The target is aldoketomutase.

Target sequence: MAKIIHSMIRVHDLDRSLQFYKAALGLSPSHRLDFPDFSLVYLRNEENDFEIELTWNKGHEPAYTHGDGYGHVAVAVTGVEAERERMAALGIDPTVVREFKRGDELLARFFFIQDPDGYKIEVLERAGHYV

Starting minibinder: GPPSARYALSEIERRALRSAIEAAKDPDFAKNYGPGFAKYMLKLLRKRYGDGKSAEELIELARREETDEVMRRAVELLARLLAQ

Every structure and outcome described here was computed, and none comes from a binding measurement.

## Candidate 1: Ala20→Ser

Ala20, in the binder's first helix, only grazed target Ala89 and Leu90. Changing it to serine was computed to be unfavorable, so the starting design remained the incumbent. Serine kept the same faint contacts, and its hydroxyl probably gained nothing beside two nonpolar side chains to repay the loss of water.

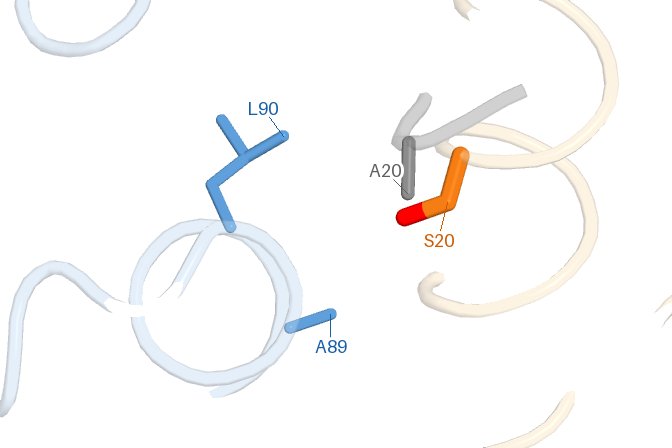
Ala20→Ser, with the old side chain in gray, the new one in orange, and target Ala89 and Leu90 in blue. The close-ups each come from a single predicted structure, whose polar contacts are dashed; the discussion ignores those that don't recur across predictions.

## Candidate 2: Gly36→Asn

Gly36, in the binder's second helix, made marginal contact with target Gly91. The asparagine variant came out behind in the prediction and was dropped. It packed against Gly91 and hydrogen-bonded to its backbone, so the contacts alone do not explain the loss. Fitting a side chain here may have cost more than the bond returned.

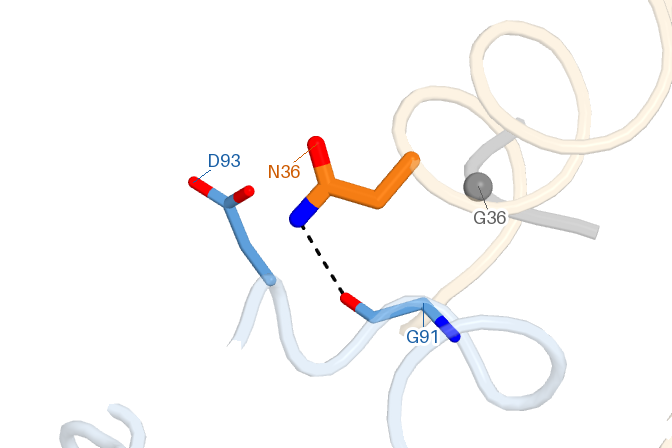
Gly36→Asn beside target Gly91 and Asp93.

## Candidate 3: Ala16→Met + Tyr33→Glu

Binder Ala16, in helix 1, rested on target Glu85, while Tyr33, in helix 2, lay against target Leu90 and hydrogen-bonded to the backbone of Phe20. The pair was predicted to impair binding severely and was discarded. No reliable binding pose emerged. Either added bulk at position 16 or a charge beside nonpolar target residues could have been responsible.

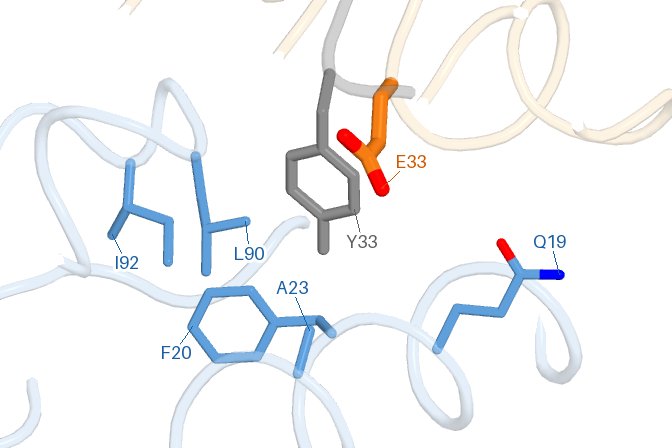
Tyr33→Glu with target Gln19, Phe20, Ala23, Leu90 and Ile92.

## Candidate 4: Ala8→Val

Ala8 sat in a binder loop without any consistent target contact. Valine left predicted binding essentially unchanged, and the incumbent stayed. The new side chain did not engage the target either, which likely explains the indifference.

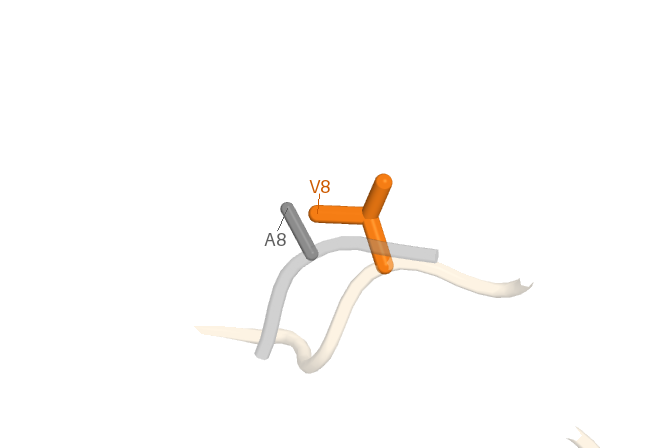
Ala8→Val, with no target residue near enough to be drawn.

## Candidate 5: Phe29→Asn + Gly36→Tyr

In helix 2, binder Phe29 brushed target Leu90, and Gly36 brushed target Gly91. Together the mutations were predicted to destabilize the complex greatly, and neither was kept. The binder could no longer be placed with confidence. Lost hydrophobic bulk at position 29 and crowding at position 36 are both plausible causes.

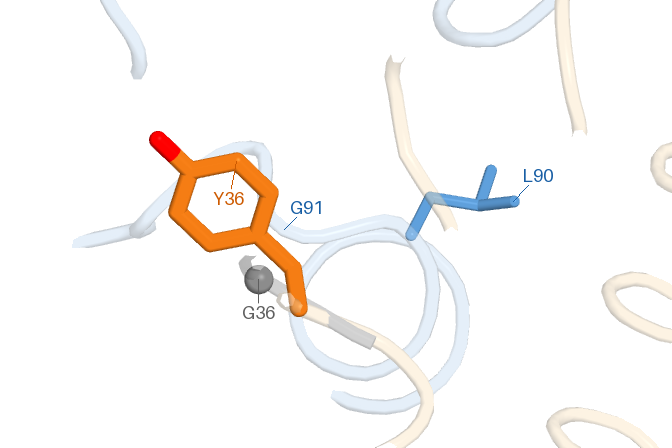
Gly36→Tyr near target Leu90 and Gly91.

## Candidate 6: Gly36→Thr

This time binder Gly36, with its light touch on target Gly91, was changed alone. Threonine came out far behind the incumbent in the prediction and gave no dependable pose. Considered alongside asparagine, this suggests that the helix passes too close to the target to accept a side chain easily. Threonine branches right next to the backbone, which may be especially awkward.

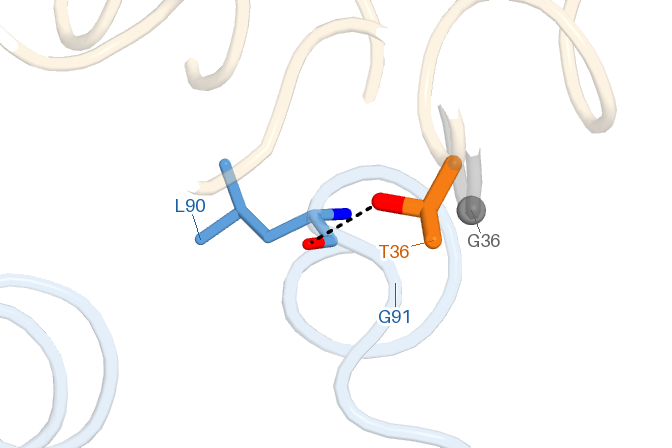
Gly36→Thr near target Leu90 and Gly91.

## Candidate 7: Ser19→Phe

Binder Ser19, in helix 1, packed against target Arg86. Phenylalanine was computed to be about neutral and was not adopted. The ring reached both Arg86 and Leu90, and binder Ala20 settled onto target Ala89. The site evidently had room in the model, but the extra packing brought no clear benefit.

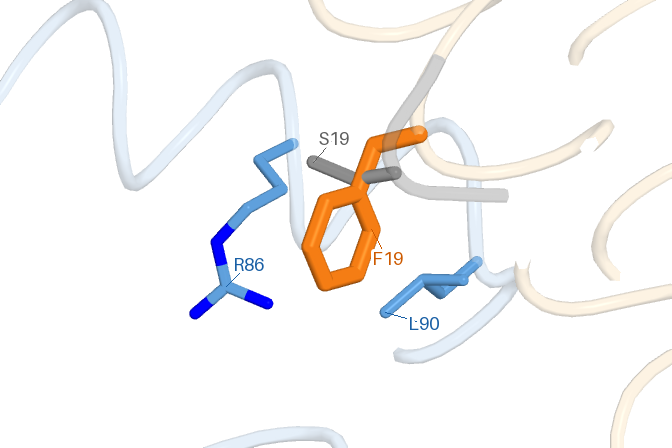
Ser19→Phe with target Arg86 and Leu90.

## Candidate 8: Ser19→Ala

The same serine, lying against target Arg86, now lost its hydroxyl. This mutation was predicted to improve binding, and the variant became the incumbent. Ala19 only skimmed Arg86 and Leu90, while binder Ala20 gained packing on target Ala89 and binder Tyr33 lost its hydrogen bond to target Phe20. Because phenylalanine had produced the same Ala20 contact, a likelier explanation is alanine's strong preference for helices.

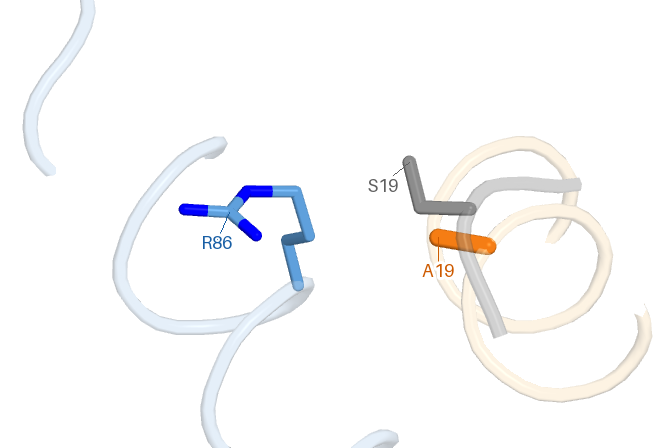
Ser19→Ala next to target Arg86.

## Candidate 9: Glu13→Arg

Binder Glu13, in helix 1, held its negative charge close to that of target Glu85. Reversing the charge made no appreciable difference to predicted affinity, so glutamate stayed. Arg13 did form a salt bridge with Glu85. Such pairs often contribute little when water screens them, which may have been the case here.

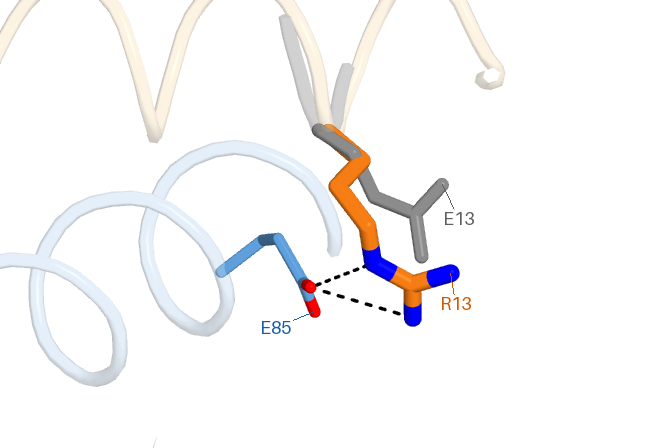
Glu13→Arg and target Glu85.

## Candidate 10: Ala16→Leu + Tyr40→Arg

Binder Ala16 touched target Glu85. Tyr40, in helix 2, hydrogen-bonded to that glutamate and packed across it, Ala88 and Ala89. The double mutation was computed to be highly unfavorable and was rejected. Although arginine could in principle pair with Glu85, no credible pose resulted. Loss of the ring, crowding by leucine, or both may have been to blame.

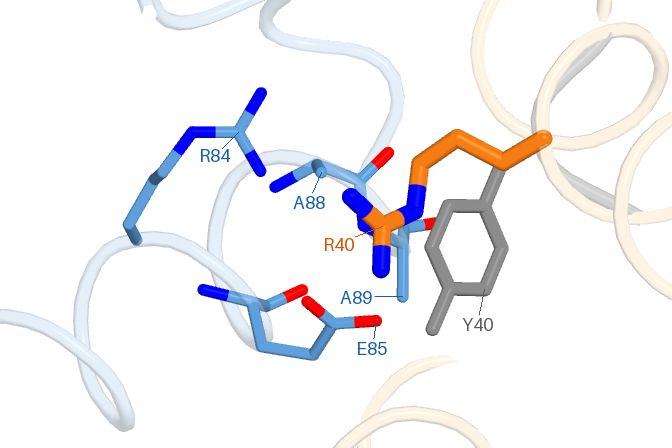
Tyr40→Arg laid onto the earlier design's pose, with target Arg84, Glu85, Ala88 and Ala89.

## Candidate 11: Ala20→Leu

In the incumbent, binder Ala20 sat against target Ala89. Leucine was expected to reduce affinity sharply, and alanine was retained. The variant had no well-defined placement on the target. With serine also unfavorable, the position appears to need a side chain that is both small and nonpolar.

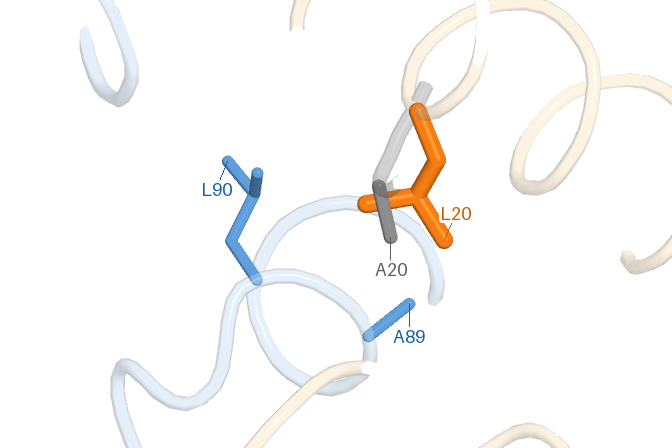
Ala20→Leu beside target Ala89 and Leu90.

## Candidate 12: Asp28→Thr

Binder Asp28, early in helix 2, made only glancing contact with target Gln19. Threonine came out level in the prediction and was not carried forward. It hydrogen-bonded to Gln19, and binder Tyr33 regained its bond to the backbone of target Phe20. These bonds may simply have replaced equally good ones to water.

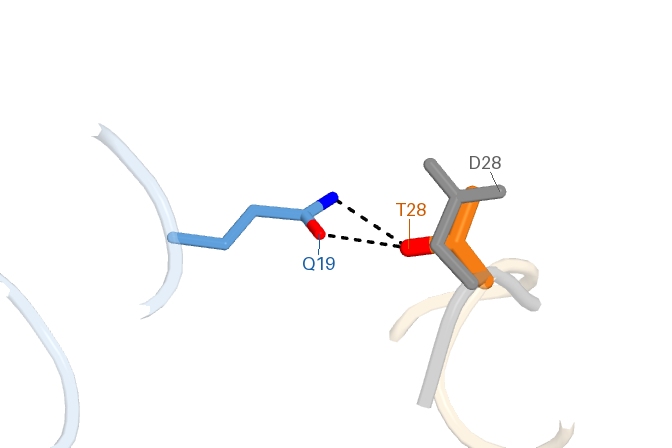
Asp28→Thr and target Gln19.

## Candidate 13: Ala16→Leu

Leucine now replaced binder Ala16, against target Glu85, with Tyr40 left intact. The prediction put this candidate far behind the incumbent. Again there was no trustworthy pose, so this mutation alone was enough for a loss like that of candidate 10. Helix 1 probably lies too close to the target here to fit leucine. The separate effect of Tyr40→Arg remained unknown.

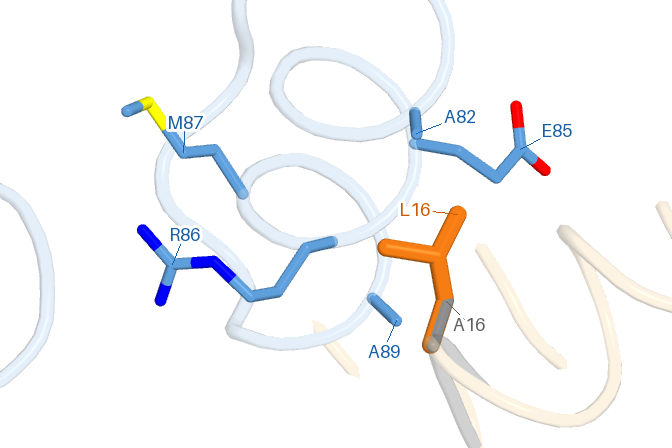
Ala16→Leu laid onto the earlier design's pose, among target Ala82, Glu85, Arg86, Met87 and Ala89.

## Candidate 14: Asp28→Val

Binder Asp28, still just within reach of target Gln19, was changed to valine. The mutation was predicted to stabilize the complex and joined Ala19 in the incumbent. Val28 packed against target Asp15 and Gln19, binder Asp26 gained contact with Gln19, and binder Asn32 met target Arg16. In exchange, Gln19 lost its hydrogen bond with Asn32 and its packing with binder Tyr33.

Threonine has a similar shape and had also removed the negative charge, without benefit. That points to valine's nonpolar surface, and the rearrangement around it, as the likely source of the gain.

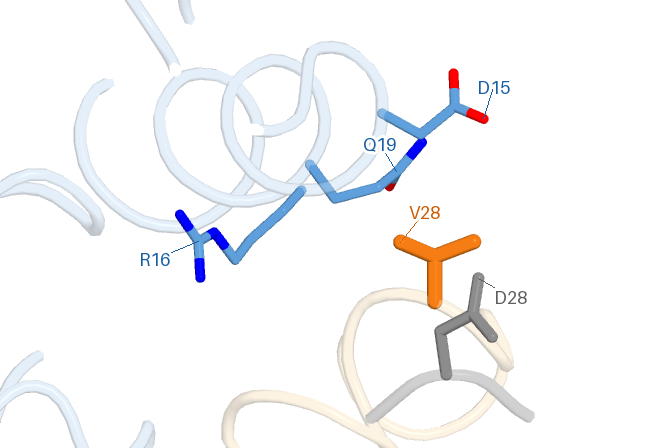
Asp28→Val with target Asp15, Arg16 and Gln19.

## Candidate 15: Phe29→Met + Leu44→Arg

By now binder Phe29 lay against target Gln19, Ala23 and Leu90, whereas Leu44, farther along helix 2, had no persistent target contact. The pair was expected to enhance affinity, and both mutations entered the incumbent. Met29 kept the contacts with Gln19 and Ala23, Arg44 just reached target Glu85, and binder Val28 lost its packing on target Asp15.

Flexible methionine may have fitted more comfortably than the ring, or arginine may have supplied some attraction to Glu85. Neither was tested alone, so the credit cannot be assigned.

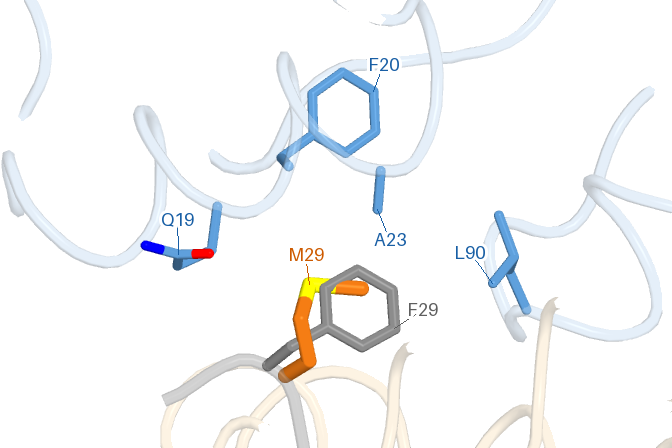
Phe29→Met with target Gln19, Phe20, Ala23 and Leu90.

## Candidate 16: Ala16→Lys + Tyr40→Lys

Binder Ala16 was nestled against target Glu85 and Arg86, and Tyr40 still hydrogen-bonded to Glu85 while covering it, Ala88 and Ala89. The two lysines were predicted to impair binding heavily, leaving the incumbent in place. No convincing pose was found. Any attraction to Glu85 was probably outweighed by crowding at position 16, loss of the tyrosine, or both.

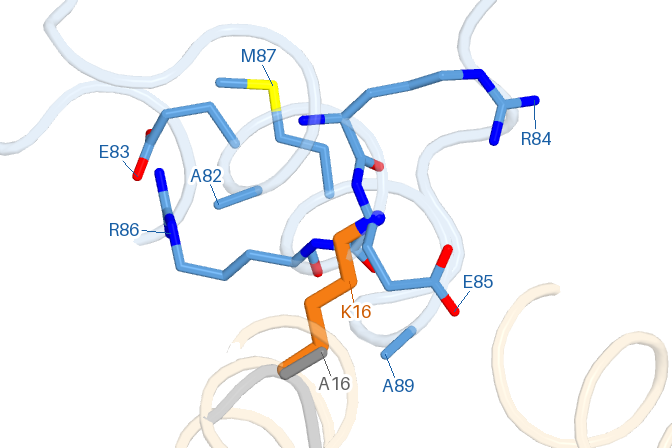
Ala16→Lys laid onto the earlier design's pose, with nearby target residues including Ala82, Glu85, Arg86 and Ala89.

## The resulting design

The best design was candidate 15, carrying Ser19→Ala + Asp28→Val + Phe29→Met + Leu44→Arg. It came out far ahead of the starting minibinder in the prediction, and its interface was modelled with confidence.

Final sequence: GPPSARYALSEIERRALRAAIEAAKDPVMAKNYGPGFAKYMLKRLRKRYGDGKSAEELIELARREETDEVMRRAVELLARLLAQ

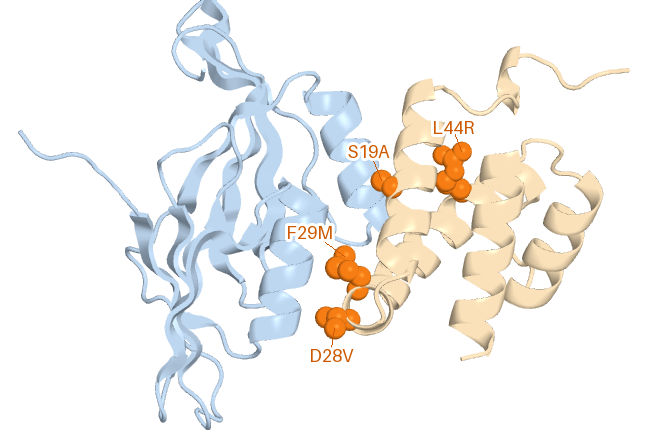
The whole final complex, with the target in pale blue, the binder in pale orange and the side chains that differ from the start as orange spheres.

## What this target wants from a binder

Against the target helix bearing Ala82 to Leu90, the predictions favored a flat binder face of alanines at positions 16, 19 and 20, flanked by Ile12. Position 19 also tolerated a ring, but positions 16 and 20 appeared to need small side chains. Glycine was preferred at binder position 36, opposite target Gly91.

Near target Arg16, Gln19 and Ala23, the favored design used nonpolar Val28 and Met29, the latter supported only in combination with Arg44. Binder Asp26 hydrogen-bonded to Gln19, and Asn32 packed against Arg16. Two binder tyrosines completed the interface, Tyr33 on target Phe20 and Ile92, and Tyr40 on target Glu85, Ala88 and Ala89. Keeping both is the cautious choice, although each was only ever replaced together with Ala16.

The predictions argued against bulk at binder positions 16, 20 and 36, and against a hydroxyl at position 20. Single mutations that added hydrogen bonds or a salt bridge brought no computed gain, so close fit and modest nonpolar side chains look like the better guide on this surface.